Engineer: The surface this antibody Fv covers is a stretch of strands and loops on dihydrodipicolinate reductase from Paracoccaceae, mixing hydrophobic and charged side chains.

The target is: MITAIFLSLMATSAAAQETLIKRSDFLSAVATNILEIRLLSLQLKVLDSGEITGKAFGRGVTGSWEWTDGFFCRSMTWGDRELEYNCQQVKKDGASLIFTSDKGTGRSATFYLRPETQ

The starting Fv is: VH: QVQLVQSGAEVKKPGSSVKVSCKASGYTFTTHLISWVRQAPGQGLEYLGIINPLNGYTNYNEKFKGRVTITADKSTSTAYMELSSLRSEDTAVYYCARLVLFAFEPGALLDVWGQGTMVTVSS VL: DVVMTQSPLSLPVTLGQPASISCRSSQSLRFSNGFDALYWFQQRPGQSPRRLIYEASNRDSGVPDRFSGSGSGTDFTLKISRVEAEDVGVYYCMQSVEFPLTFGQGTKLEIK

Folding the sequences together gives this model.
Amino acid sequence: MITAIFLSLMATSAAAQETLIKRSDFLSAVATNILEIRLLSLQLKVLDSGEITGKAFGRGVTGSWEWTDGFFCRSMTWGDRELEYNCQQVKKDGASLIFTSDKGTGRSATFYLRPETQ
Amino acid sequence: QVQLVQSGAEVKKPGSSVKVSCKASGYTFTTHLISWVRQAPGQGLEYLGIINPLNGYTNYNEKFKGRVTITADKSTSTAYMELSSLRSEDTAVYYCARLVLFAFEPGALLDVWGQGTMVTVSS
Amino acid sequence: DVVMTQSPLSLPVTLGQPASISCRSSQSLRFSNGFDALYWFQQRPGQSPRRLIYEASNRDSGVPDRFSGSGSGTDFTLKISRVEAEDVGVYYCMQSVEFPLTFGQGTKLEIK
């Protein structure tokens, strides 16, 4: 995952973590939620349409995603910086999603699931 | 230009607390994170923690768990670091430093440092 | 915590000669987009640290071209092609891949 410095903030138990294999389980987690890293002022919305939208420190995030072979595969742009296509393992841990780049072998980022309510 | 100006040197007794200020100027305070780093005499650099001045969120090095508190005042563009239960080994120069915490942008990490604040802890 | 190990810790150099400082991390600093979250700082006597190199190999503005950074993954090098008197100080590498940010022990560069 991209430059999220505080990836493994909870270096403790992973016993409650569930690896999401099905696209439907992933969508159930994100459909009504904003994915957030508060230390970064980062908010993302992952849409069923295959779009990613959001912002970080006032700069726009746009991107696209697909679910392939049990992985979240995405490309994104933040301001002028392009973040190349990468497939990521997704684990759910309570109200958080943990994305691990390079199909689970790379760096992780933890997003908190904040309800998208009005 | 971009500056971080810190409060003056302090002499403290063991068991007391110290609060160091870091006033930012030359940029919009809420667009960057503020980190605190210390350096004991003749030693290397040790990271204490970080704050997002926009929303007040912090993270602390676990080594200092329960003793360090970092705050920010948007109205004065000032960050603060408070270290409690002081010990002689807390004698150090304390620096604040500006950074953009990168979700996605790696090039601005710790780009501007304050001048340092000497904190001496002796009985 | 990511452990950053520098060598040498003391580096006496003759004016005009090259200098090389090694930094090794306990974990890869490589991101999937190919950049390395490795930074080099210079601290001159009595001064605050100053960033020299960002992302392993990019010089900051105002840094002389005699400074260069190289390496990837876990092994990185800072080189000074011709040491000048103003280069005296302590050099630190730092990682920014995970919290807390961690520094190498420092390499003290001195003129023989």

Analyst: All structures and outcomes here are computed predictions, untested by experiment. Numbering is sequential along each chain, with binder residues marked heavy or light. Each variant is compared with the reference, the best design so far.

Engineer: What about heavy F104I with light V97L? The phenylalanine sits against target I2, L42, A56, M76, W78 and L83, the valine against target R107.

Analyst: Computed binding goes down sharply, and no reliable pose emerges. Isoleucine may cover that hydrophobic patch poorly, though either replacement could be responsible.

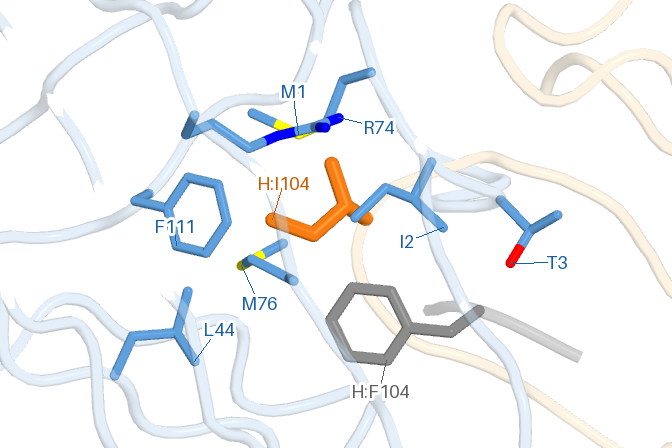
Heavy F104I overlaid on the reference pose, old side chain gray and new orange, with target residues including I2 and M76 in blue. Here and below, any dashes link polar atoms that lie close in one sampled model; the text counts only contacts that most of the models share.

Engineer: And heavy L54I, heavy N55R and light L29I? The leucines graze target S41 and R107 respectively, while the asparagine hydrogen-bonds to target R38's backbone.

Analyst: This ranks far lower, with its placement uncertain. Arginine plausibly loses the hydrogen bond and brings positive charge beside target R38.

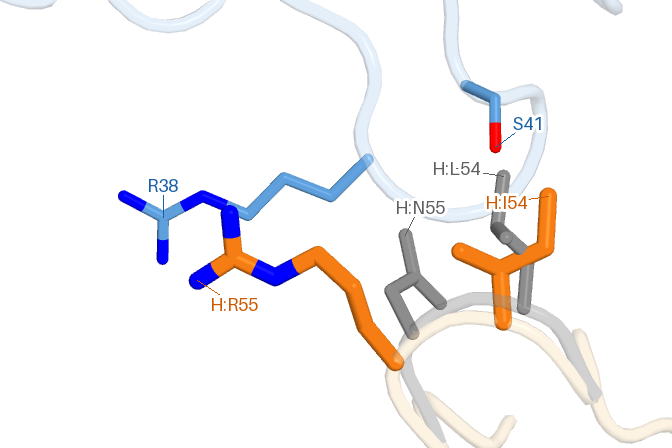
Heavy N55R and L54I overlaid near target R38 and S41.

Engineer: Take heavy E105T and light V97D. The glutamate brushes target R81, and the valine rests on target R107.

Analyst: The predicted effect is strongly negative. Without a dependable pose the cause is unclear, but aspartate may sacrifice useful nonpolar packing.

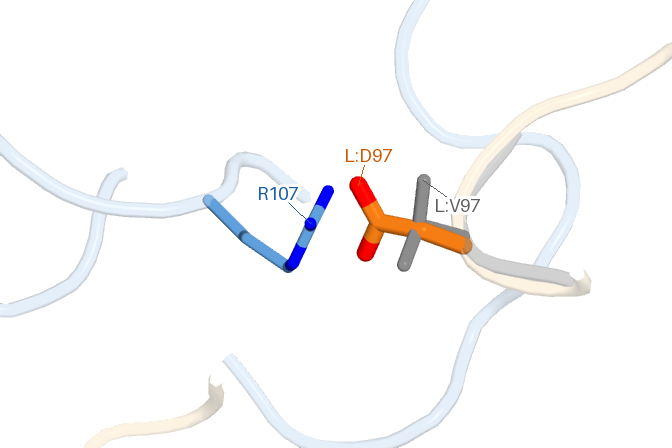
Light V97D overlaid beside target R107.

Engineer: How do light R30T, E98F and F99Y fare? The arginine just reaches target R107, and the others lack steady contacts.

Analyst: The variant scores below the reference and has no settled pose. Those sparse contacts don't explain the loss.

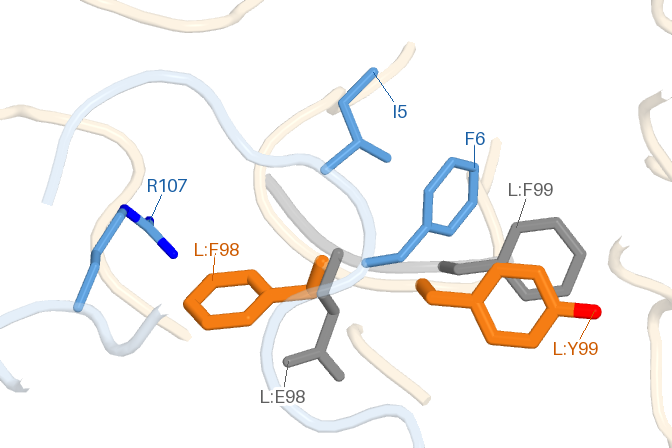
Light F99Y and E98F overlaid near target I5, F6 and R107.

Engineer: Consider heavy N52I with light V97Y and F99Y. The asparagine lies against target L39 and hydrogen-bonds to target S41 and the R38 and L39 backbone. Of the light pair, only valine has a steady partner, target R107.

Analyst: By the model, this is far less likely to bind, and its pose is unresolved. Isoleucine's side chain cannot make those hydrogen bonds, which probably contributes.

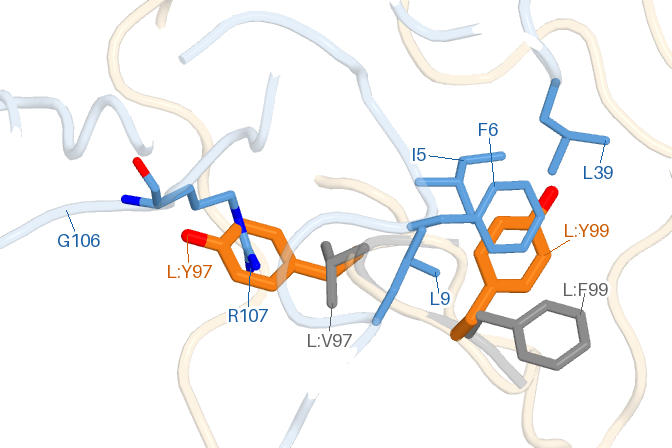
Light F99Y and V97Y overlaid near target F6, L39 and R107.

Engineer: What of heavy I50V with light F35Y and S96R? Only the isoleucine has a lasting contact, with target L39.

Analyst: It ranks about level. The pose shifts, but valine still meets target L39 and neither light residue engages, suggesting that a smaller aliphatic side chain suffices.

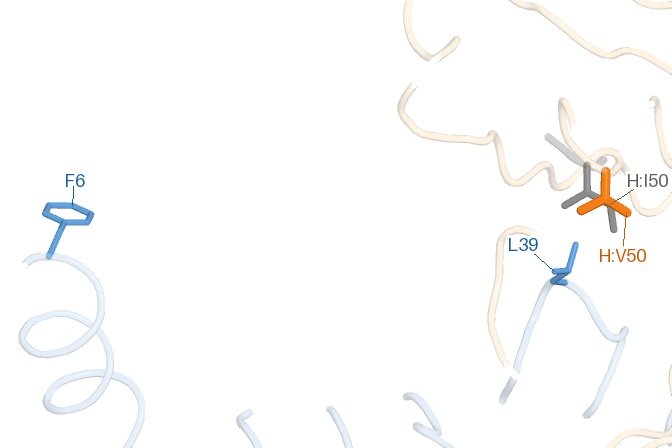
Heavy I50V with target F6 and L39.

Engineer: Suppose heavy N55R accompanies heavy F104V, changing the residues at target R38's backbone and the patch around target W78.

Analyst: Computed binding goes down steeply, leaving no trustworthy pose. Losing a short polar group, a broad ring or both could account for it.

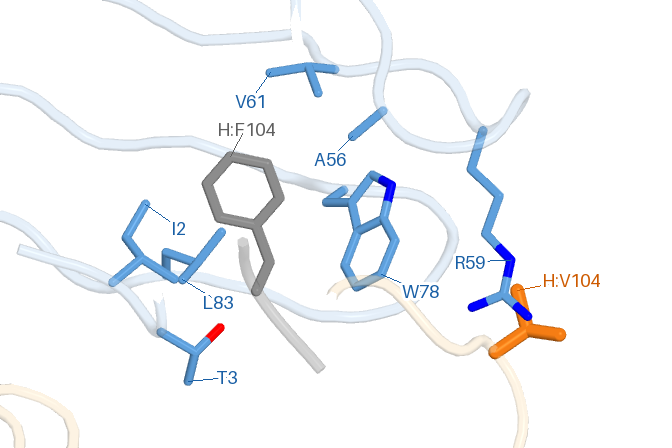
Heavy F104V overlaid near target A56, W78 and L83.

Engineer: And heavy N52F with heavy L101M? The asparagine bonds to the target's R38 to S41 loop, and the leucine skims target L40 and F57.

Analyst: That scores far below the reference, without a convincing placement. Phenylalanine probably crowds the loop while removing its hydrogen-bond partner.

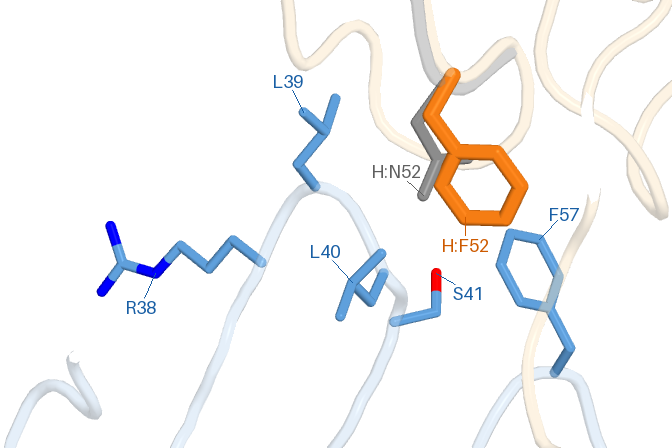
Heavy N52F overlaid near target R38, L39 and S41.

Engineer: How about heavy I50F, where isoleucine meets target L39, and light F99V, which replaces a residue without a steady partner?

Analyst: The predicted effect is large and negative, and the pose is uncertain. Since valine is tolerated at heavy 50, a ring may be too bulky, although that replacement isn't isolated.

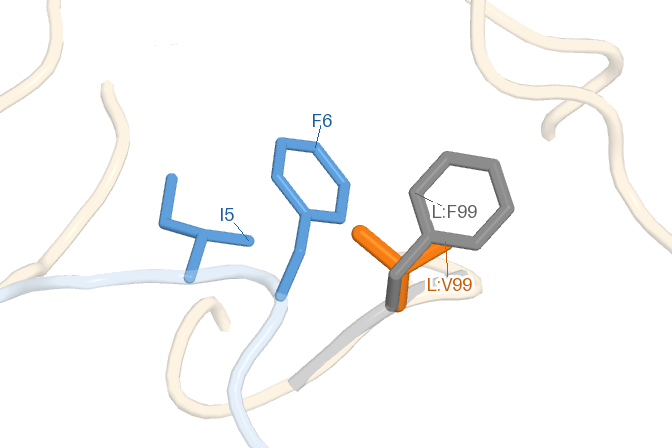
Light F99V overlaid near target I5 and F6.

Engineer: Take heavy A103P and light G34S. The alanine grazes target A4, L40, L42 and A56, while the glycine has no regular contact.

Analyst: This ranks higher and becomes the reference, so both replacements carry forward. In a shifted pose, serine hydrogen-bonds to target E84, and proline lightly touches target M1, I2, L40, L42, W78 and L83. The added bond or a stiffer heavy CDR3 could explain the gain.

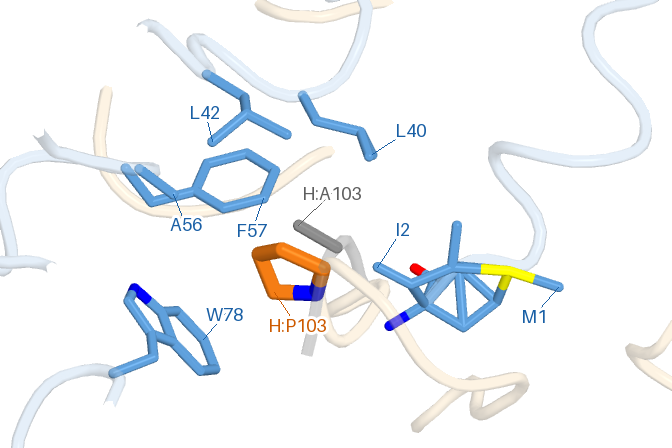
Heavy A103P with target L40, L42 and W78.

Engineer: What about heavy N59S and L101N? The asparagine brushes target L39, and the leucine now leans on target L40.

Analyst: Computed binding is essentially unchanged, so the reference stays. As the pose moves, heavy S59 hydrogen-bonds to target S8, heavy N101 and N52 meet target F57, and light F99 reaches target I5. These contacts may merely offset the lost leucine packing.

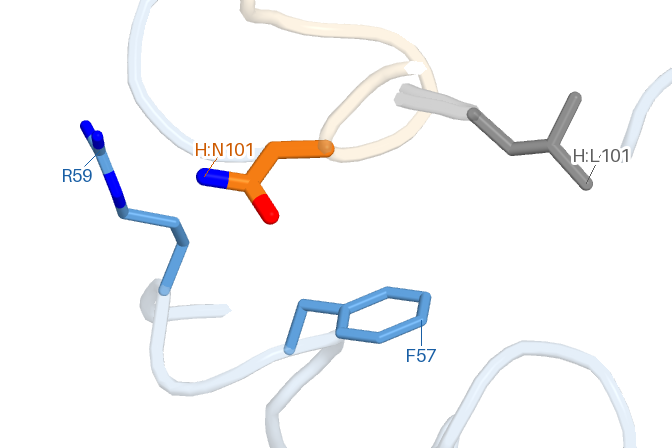
Heavy L101N near target F57 and R59, with the old binder overlaid on the new pose.

Engineer: Consider heavy N52H and P106F. The asparagine still bonds to the target loop, whereas the proline has no consistent contact.

Analyst: The variant ranks much lower and lacks a reliable pose. Even polar histidine may miss the geometry that asparagine supplies.

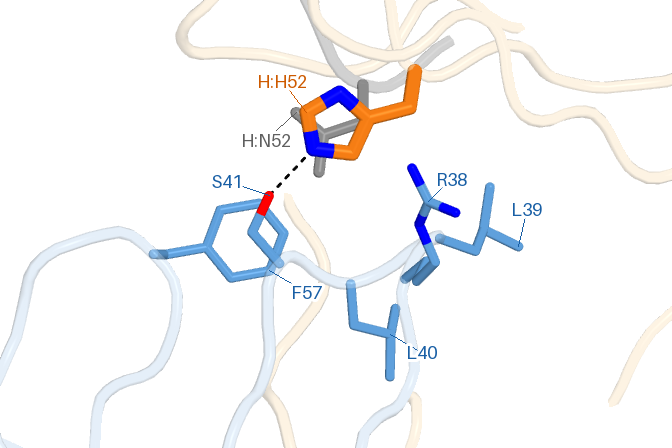
Heavy N52H with target R38, L39 and S41.

Engineer: And heavy F102D with light V97L? The old residues lie against target W78 and R107 respectively.

Analyst: It is less likely to bind, by the model. Both contacts survive a pose shift, but aspartate is probably a poorer partner for tryptophan's ring.

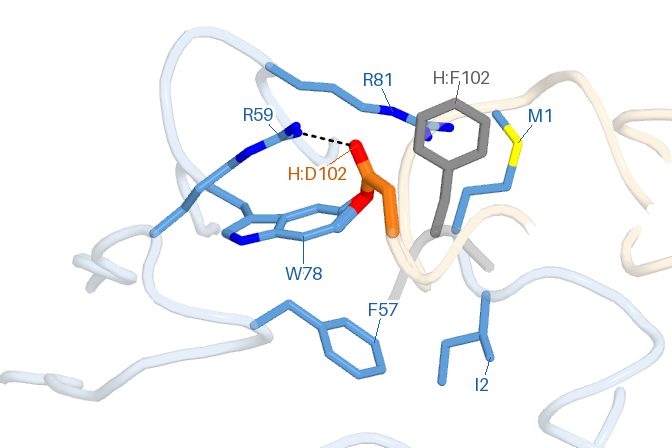
Heavy F102D with target R59, W78 and R81.

Engineer: How do heavy G107W and light F99E fare? The glycine has no steady partner, and the phenylalanine now touches target L39.

Analyst: The predicted effect is roughly neutral, and neither is kept. The pose shifts and neither new residue holds a contact, so that phenylalanine's packing seems dispensable.

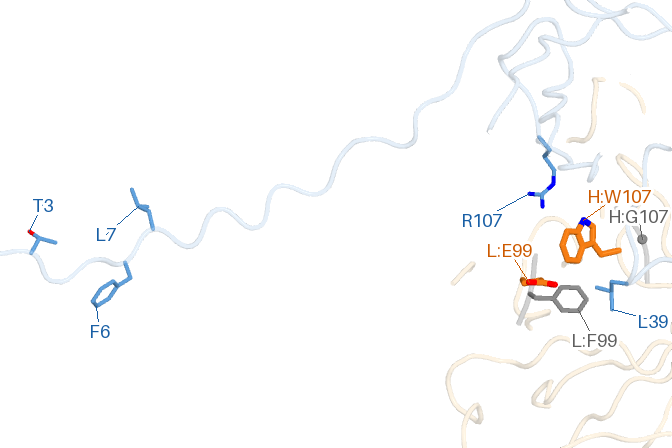
Light F99E and heavy G107W with target F6, L39 and R107.

Engineer: What of heavy T31R and F102V? The threonine skims target F57, and the phenylalanine rests on target W78.

Analyst: Computed binding goes down. In an altered pose, valine meets target W78 and R81, while arginine approaches target R59. Charge repulsion, the missing ring or both may be responsible.

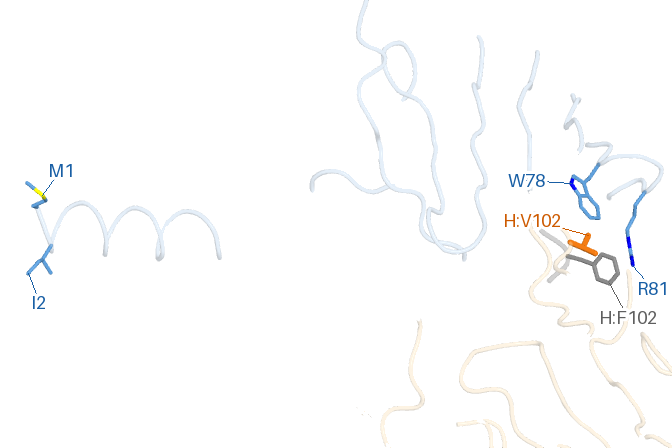
Heavy F102V with target W78 and R81.

Engineer: Take heavy F102R, heavy G107T and light F99G. The phenylalanines touch target W78 and L39 respectively, and the glycine nothing steadily.

Analyst: This scores far below the reference. The binder shifts, with arginine near target R59, threonine unengaged, the new glycine grazing target S8 and heavy L101 meeting target F57. Like charges again seem a likely cost.

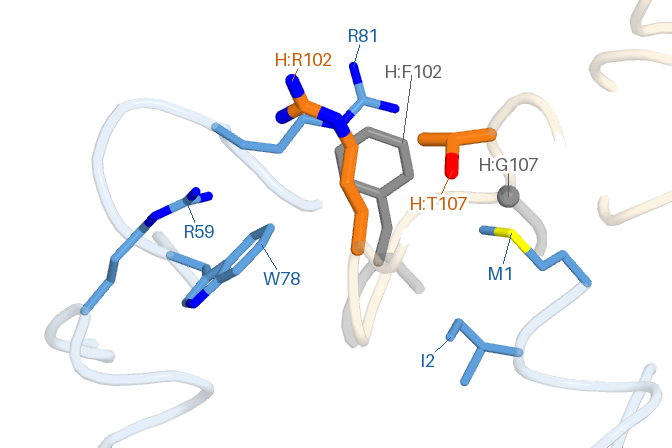
Heavy F102R and G107T with target R59, W78 and R81.

Engineer: And heavy L54E, L101F and E105T? The first leucine brushes target S41, the second lies on target L40, and the glutamate forms a salt bridge with target R81 while touching target L83.

Analyst: Computed binding goes up greatly, and all three are kept. The pose shifts, heavy E54 hydrogen-bonds to target S41, and heavy F101 covers target L40. Heavy T105 hydrogen-bonds to target R81 and packs against both it and target L83, while heavy F102 gains target M76. Added hydrogen bonding and closer packing may outweigh the lost salt bridge, but no single replacement can take the credit.

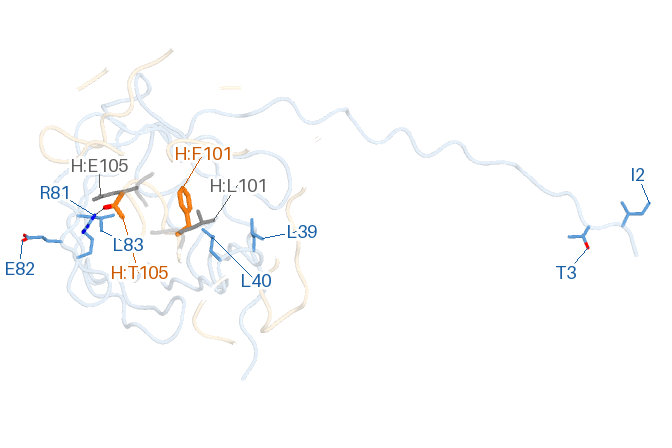
Heavy E105T and L101F with target L40, R81 and L83.

Engineer: Which design is best overall?

Analyst: That one, carrying heavy L54E, L101F, A103P and E105T plus light G34S. It ranks far higher than the start, with a confidently predicted interface.

Its sequence is: VH: QVQLVQSGAEVKKPGSSVKVSCKASGYTFTTHLISWVRQAPGQGLEYLGIINPENGYTNYNEKFKGRVTITADKSTSTAYMELSSLRSEDTAVYYCARLVFFPFTPGALLDVWGQGTMVTVSS VL: DVVMTQSPLSLPVTLGQPASISCRSSQSLRFSNSFDALYWFQQRPGQSPRRLIYEASNRDSGVPDRFSGSGSGTDFTLKISRVEAEDVGVYYCMQSVEFPLTFGQGTKLEIK

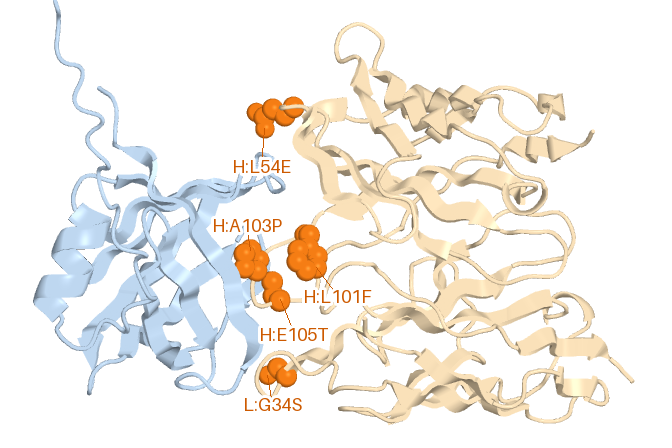
The final complex, target pale blue and binder pale orange, with side chains that differ from the start as orange spheres.

Engineer: So what does this target want from a binder?

Analyst: The predictions favor a hydrophobic heavy CDR3 rich in aromatic rings. Heavy F101 covers target L40, and heavy F102 occupies target L42, A56, V61, M76, W78 and L83. Heavy F104, which starts on much of that patch, ends against target Q88, F99, S101, S108 and A109, with heavy P103 perhaps steadying the loop.

At the target's R38 to S41 loop, they favor hydrogen bonds from heavy N52, E54 and N55, flanked by aliphatic heavy I50 and aromatic heavy Y57. The target's charged residues take both polar and packing partners: heavy T105 and light E55 at target R81, light S34 at target E84, and light F31 and V97 along target R107.

Because the replacements come in groups, the cautions are inferences: avoid replacing heavy N52 or N55, removing the rings at heavy 102 or 104, enlarging heavy I50, changing light V97, or placing positive charge near target R59.